Researcher: The target is a DUF1257 domain-containing protein from Cyanophyceae.

Target sequence: MSHFSTLRTKITDGQVLINSLRDLGYTVKLNADVRGYNGQRVRADIVAQLEGDYDLGWSKNPDGSYDLIADLWGVAKKHNQTELINSINQKYAVNKTLAEVKRPGLNNANVKVVVH

Starting minibinder: MVRGKLPDYEIIYTLLIDDDGSDDGRRLKRRMERRIRRIFRRIKRDYLDDMRYAERILGIKFQ

The predicted pose of the binder on its target:
Amino acid sequence: MSHFSTLRTKITDGQVLINSLRDLGYTVKLNADVRGYNGQRVRADIVAQLEGDYDLGWSKNPDGSYDLIADLWGVAKKHNQTELINSINQKYAVNKTLAEVKRPGLNNANVKVVVH
Amino acid sequence: MVRGKLPDYEIIYTLLIDDDGSDDGRRLKRRMERRIRRIFRRIKRDYLDDMRYAERILGIKFQ
């Protein structure tokens, strides 16, 4: 029985996602297996290695969005999955914002982000 | 049962455009503010939608 969940996301920028995962201190692998319960594995486009025996993965859909693929109950054994998902999605949103305002024609703002 | 707060963030920004007090300078600054706020709004909406979706799927309520 598979314990992998697939969660849709509105993430569309794979490079920003990769950079965000690295900013948070994760080892990132590309086109690699996501480790799950009892040695189960699922392939994903972007993989963040977690402490322990579990990983998080993201795979790009035809429409350009990414799905999150992970054994989230296994992840929850060593991690607060709410904080984990929030930290990644929030870092992505911040980095995507910074990337957009640094584009030519928009680089006339100094942006700071306050997290509560 | 464990309850989490709905995560949020705040963007504080300063425009780097000189406002020389002229009408043209004020119009440029306002135009750039609108464009930047539109970008922020879209990205934040997507982030909050993802967190609300995760709350539903994982059975965790954010506040």

Modeller: All the structures and outcomes discussed here are a structural model's predictions, plausible but untested by experiment.

Researcher: What does D46M+D50H do to the starting design?

Modeller: Predicted affinity is far lower. On the binder's helix, Asp46 and Asp50 both rest against target Lys10, and Asp50 also hydrogen-bonds to its backbone. The candidate cannot be placed reliably, perhaps because it removes two negative charges beside that lysine. The starting design remains the template for further substitutions.

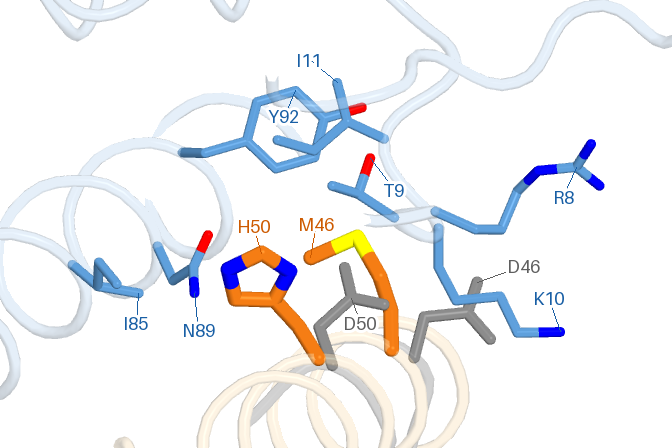
D46M+D50H near target Thr9 and Lys10, with old side chains gray, new ones orange and target residues blue. These views use one predicted model apiece and draw its polar contacts as dashes; the discussion ignores those that don't recur across predictions.

Researcher: And P7Y+Y47N?

Modeller: That scores below the template. Helix residue Tyr47 hydrogen-bonds to target Asn86 and covers Asn89, Gln90 and Ala93, whereas the smaller asparagine reaches only Asn89. In the binder's loop, Tyr7 just grazes target Asn86, where proline sits snugly. The pose shifts, and either substitution could be responsible.

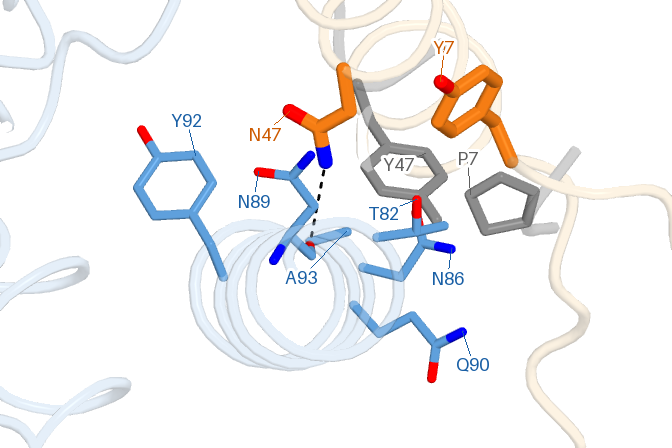
P7Y+Y47N beside target Asn86, Asn89, Gln90 and Ala93.

Researcher: How does L15P+R35E fare?

Modeller: It is predicted to stabilize the complex and becomes the template. Binder strand position 15 only brushes target Asn108 and Ala109 with either side chain. On the helix, Glu35 keeps arginine's contact with target Leu106. Reversing the charge may suit the nearby target Arg103, though neither substitution is tested alone.

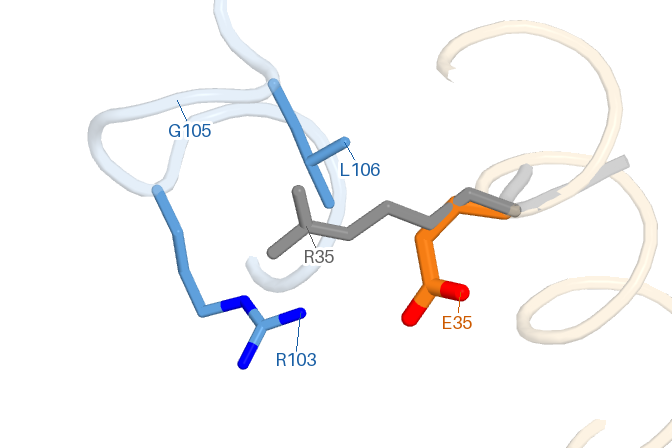
R35E with target Arg103, Gly105 and Leu106.

Researcher: What about I11M+Y53Q?

Modeller: Predicted affinity is about the same, so the template stays. In the binder's strand, methionine trades Ile11's contact with target Val111 for Ala93 and Val113. On the helix, Gln53 loses most of tyrosine's packing against target Leu7 and Arg8. Gains and losses may cancel.

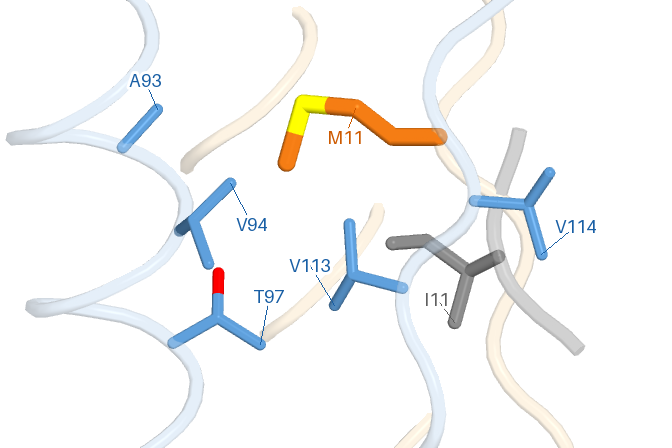
I11M near target Ala93 and Val113, with the old binder overlaid on the new pose.

Researcher: What happens with Y53W alone?

Modeller: It is predicted to destabilize the complex. Tryptophan only skims target Leu7 and Arg8, and a salt bridge from binder Arg42 to target Glu100 disappears. The larger ring may fit poorly, but lost packing is an incomplete explanation, since the glutamine candidate also loses it and holds level.

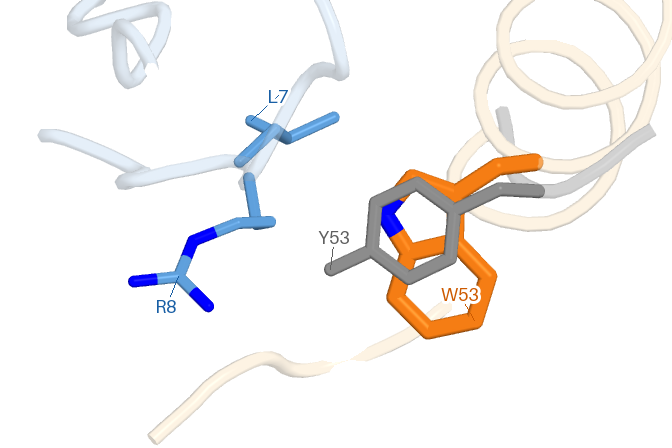
Y53W beside target Leu7 and Arg8.

Researcher: And D46Y+Y47R?

Modeller: This candidate scores far below the template and has no dependable pose. The binder's helix gives up both the acid beside target Lys10 and the ring lying across target Asn89, Gln90 and Ala93. A flexible, charged arginine probably replaces that ring poorly, although Tyr46 may share the blame.

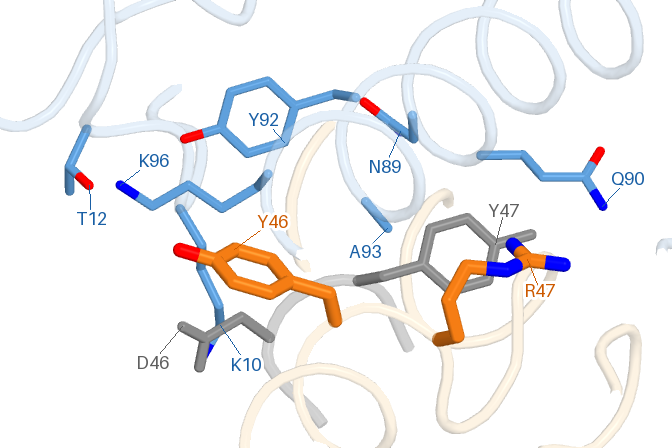
D46Y+Y47R among target Lys10, Asn89, Gln90 and Ala93.

Researcher: What does I17L do?

Modeller: Predicted affinity hardly moves, and the template stands. Isoleucine in this binder loop leans on target Asn108, while leucine, branching farther from the backbone, makes only glancing contact. That packing seems to contribute little.

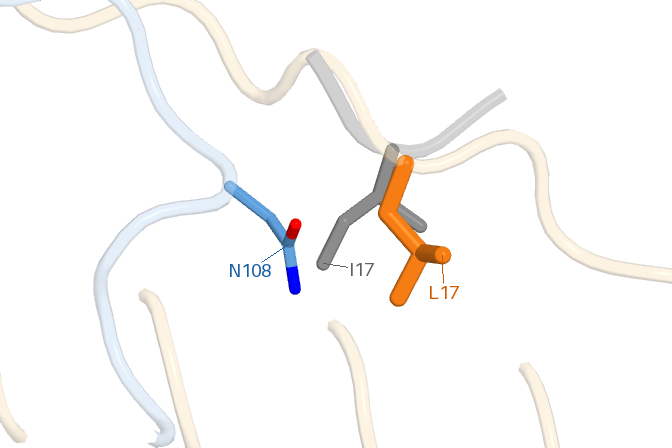
I17L next to target Asn108.

Researcher: How about the charge reversal R52D?

Modeller: It scores level with the template and is not kept. Neither arginine nor aspartate at this helix position holds a lasting contact with the target, which probably explains the tolerance.

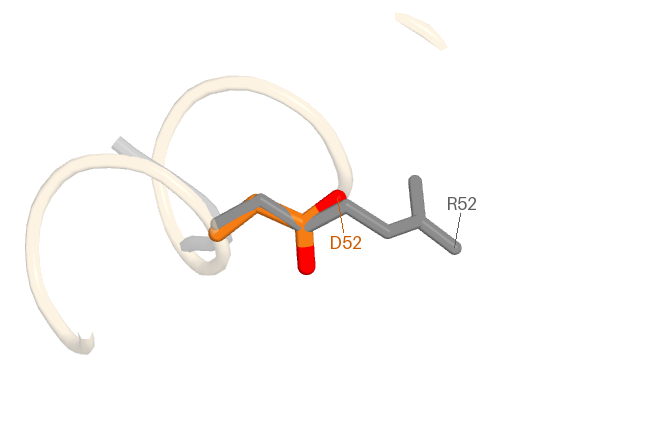
R52D, with no target residue close enough to show.

Researcher: And D46E+I60Y?

Modeller: Predicted affinity is essentially unchanged, so neither carries forward. Glu46 preserves the helix's negative charge and its contact with target Lys10. In the binder's terminal loop, Tyr60 loosens isoleucine's contact with target Thr82, at no evident cost.

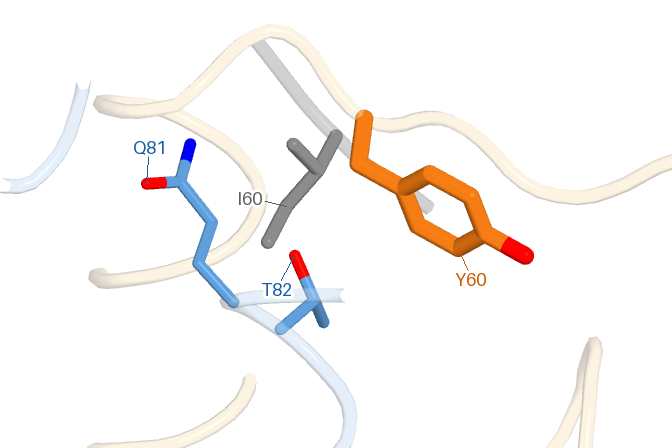
I60Y near target Gln81 and Thr82.

Researcher: What comes of M32N+I43F?

Modeller: Predicted affinity is higher, and this becomes the template. Both sit on the binder's helix. Ile43 contacts target Ala93, Lys96 and Thr97; phenylalanine lies against Lys96 and Glu100, plausibly along their hydrocarbon stems. Asn32 exchanges methionine's packing on target Asn108 for faint contacts with Gly105, Leu106 and Asn108. The gain belongs to the pair.

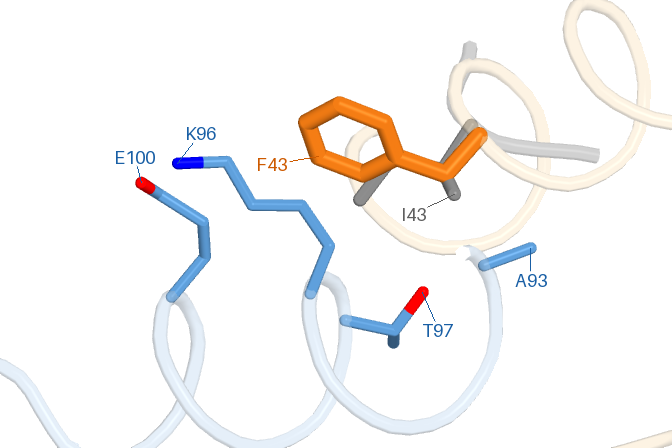
I43F among target Ala93, Lys96, Thr97 and Glu100.

Researcher: How does I60L+F62L compare?

Modeller: It scores about even with the template, which stays. Binder Ile60 and Phe62 both touch target Thr82. Leu60 moves to target Gln81, and Leu62 scarcely reaches Thr82, suggesting that this loop's exact packing matters little.

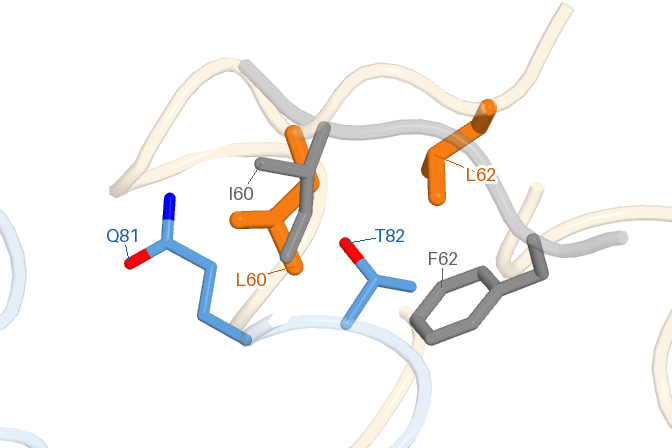
I60L+F62L beside target Gln81 and Thr82.

Researcher: And L16N+N32M?

Modeller: The complex is predicted to be about as stable, so the template holds. In the binder's loop, Asn16 loses leucine's contact with target Asn110 but keeps the backbone hydrogen bond to Asn108, which may matter more. Met32 regains its packing on target Asn108, so binder Asn32 does not look essential here.

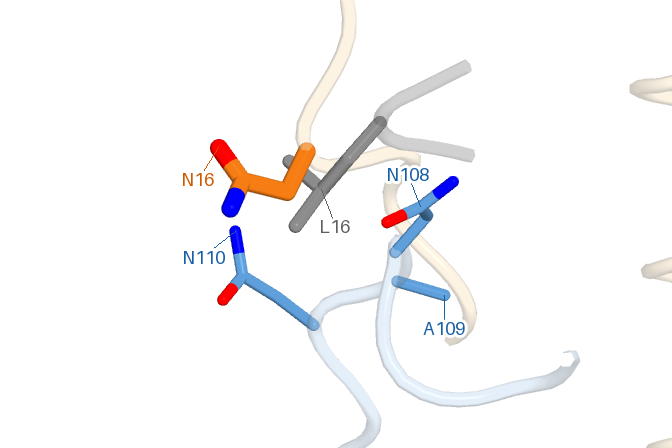
L16N along target Asn108, Ala109 and Asn110.

Researcher: What about E10D+F43P?

Modeller: It is predicted to destabilize the complex severely, leaving no trustworthy pose. Proline removes the ring against target Lys96 and Glu100 and, lacking a backbone amide hydrogen, probably disrupts the helix. Aspartate shortens strand residue Glu10, which hydrogen-bonds to target His116 and pairs with the backbone of Val114. Their effects cannot be separated.

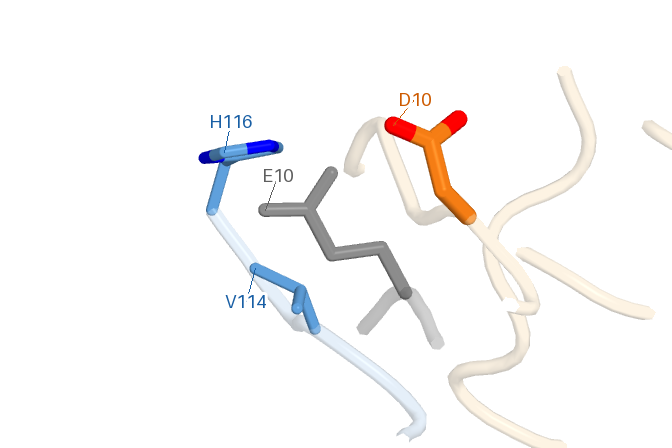
E10D near target Val114 and His116.

Researcher: And E10F+I39F?

Modeller: Predicted affinity is much lower. Binder Phe10 keeps the backbone pairing with target Val114 but replaces the hydrogen bond to His116 with packing. On the helix, Ile39 fits against target Thr97, Glu100 and Val101, whereas phenylalanine meets Glu100 and Leu106. Either the lost polar contact or an oversized ring at 39 could be costly.

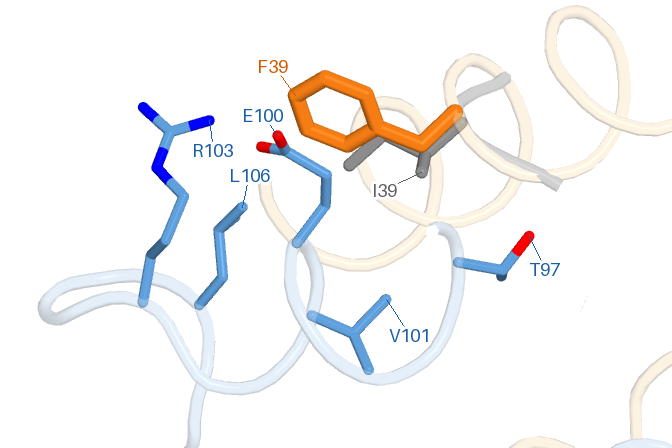
I39F among target Thr97, Glu100, Val101 and Leu106.

Researcher: What does Y47D+F62I give?

Modeller: It scores far below the template, with no reliable placement. Aspartate is too short to cover Tyr47's patch of target Asn86, Asn89, Gln90 and Ala93, and its charge would be costly to bury. Isoleucine replaces the ring touching target Thr82. Since an earlier candidate tolerates leucine at 62, Y47D is the likelier cause.

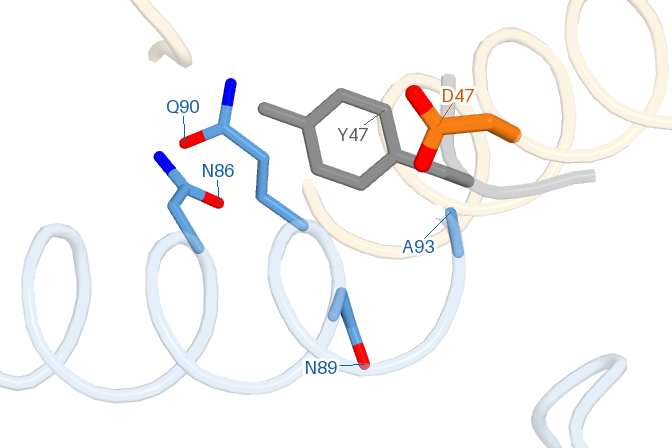
Y47D facing target Asn86, Asn89, Gln90 and Ala93.

Researcher: How about P7Q+F43I?

Modeller: Predicted affinity is similar, and the template is retained. Binder Gln7 loses proline's light contacts with target Asn86 and Gln90. Ile43 returns to target Ala93, Lys96 and Thr97, while binder Asp46 gains a salt bridge to target Lys10. Either hydrophobic side chain appears workable at 43, which cautions against crediting phenylalanine alone for the earlier gain.

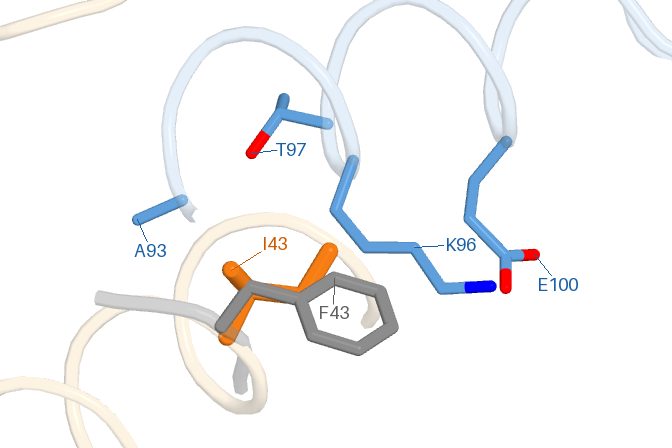
F43I beside target Ala93, Lys96, Thr97 and Glu100.

Researcher: And I36F?

Modeller: Predicted affinity is far higher, making this the template. Isoleucine at this helix position touches target Val101 and Val111; phenylalanine lies on Thr97 and Val101. Binder Tyr13 and Asn32 gain hydrogen bonds to the backbones of target Leu106 and Gly105, respectively, although binder Glu10 loses its bond to target His116. The larger ring may fill this mostly nonpolar patch better and help its neighbors settle against the target's loop.

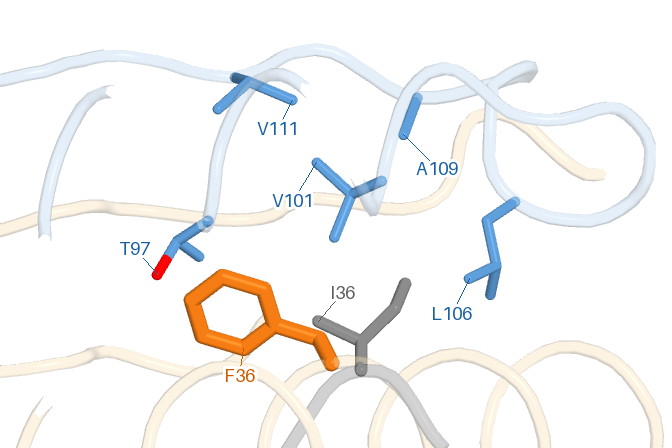
I36F among target Thr97, Val101, Leu106 and Val111.

Researcher: What does D8T+N32W do?

Modeller: It scores on a par with the template and is not adopted. In the binder's loop, Thr8 keeps aspartate's hydrogen bonds to target Gln90 and His116. Trp32 preserves the bond to target Gly105 and spreads its packing from Leu106 to Gly105 and Asn108. The extra contact brings no clear benefit.

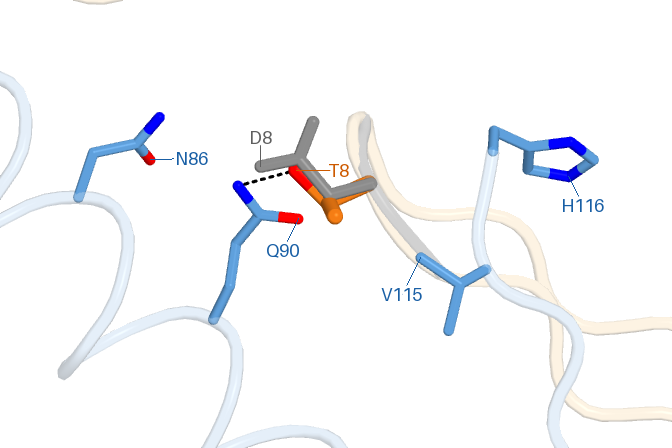
D8T near target Gln90 and His116.

Researcher: And L6K+E10S?

Modeller: The pair is predicted to destabilize the complex greatly. Loop residue Leu6 lightly touches target Gln90, Ala93 and Val94, while lysine finds no steady partner. Binder Ser10 keeps the backbone pairing with target Val114 and adds a hydrogen bond to His116. These contacts do not explain so large a drop.

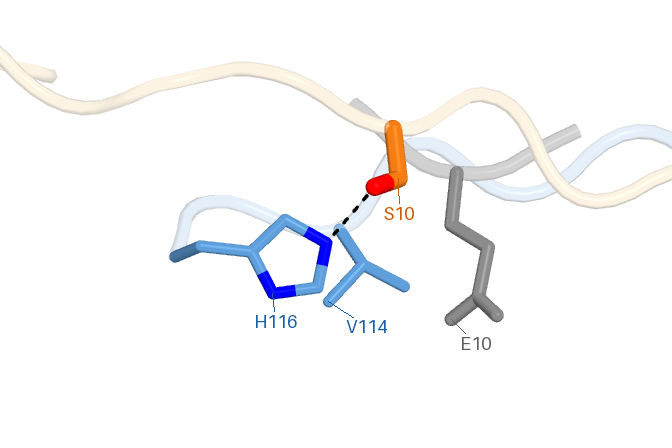
E10S beside target Val114 and His116, with the old binder overlaid on the new pose.

Researcher: Which design ranks highest overall?

Modeller: The one carrying L15P+M32N+R35E+I36F+I43F. It scores far above the start and has a confidently modelled interface, including a salt bridge from binder Glu35 to target Arg103.

Its sequence is: MVRGKLPDYEIIYTPLIDDDGSDDGRRLKRRNEREFRRIFRRFKRDYLDDMRYAERILGIKFQ

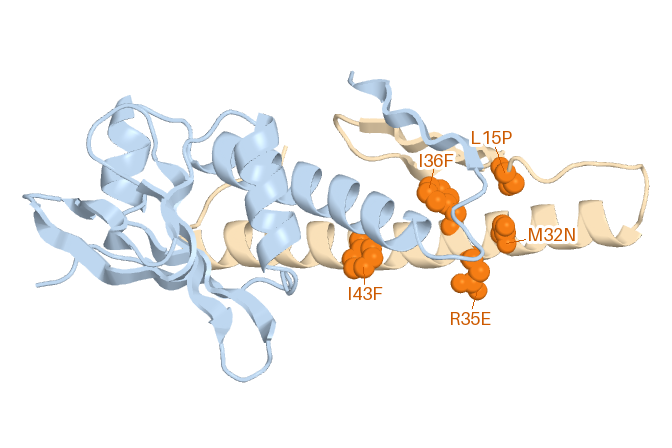
The final complex, with the target pale blue, the binder pale orange and side chains that differ from the start as orange spheres.

Researcher: So what does this target want from a binder?

Modeller: The predictions favor a strand and a helix working together. Binder positions 10, 12, 14 and 16 pair through their backbones with target Val114, Lys112, Asn110 and Asn108, while binder Tyr9, Ile11 and Tyr13 supply nonpolar packing.

On the helix, they favor phenylalanine at 36 against target Thr97 and Val101, the only gain traced to a single substitution, alongside binder Ile39, Phe40 and either phenylalanine or isoleucine at 43. Tyrosine at 47 offers a broad ring and a hydrogen bond to target Asn86. Acidic side chains appear to suit position 35, near target Arg103, and positions 46, 49 and 50, around target Lys10.

Binder positions 17, 32, 52 and 60 look tolerant. The predictions disfavor tryptophan at 53, and also candidates that replace Tyr47, strip the acids from 46 and 50, put proline at 43, or change Glu10 together with Leu6 or Ile39. Apart from the tryptophan, those warnings rest on paired substitutions, so each residue's share remains uncertain.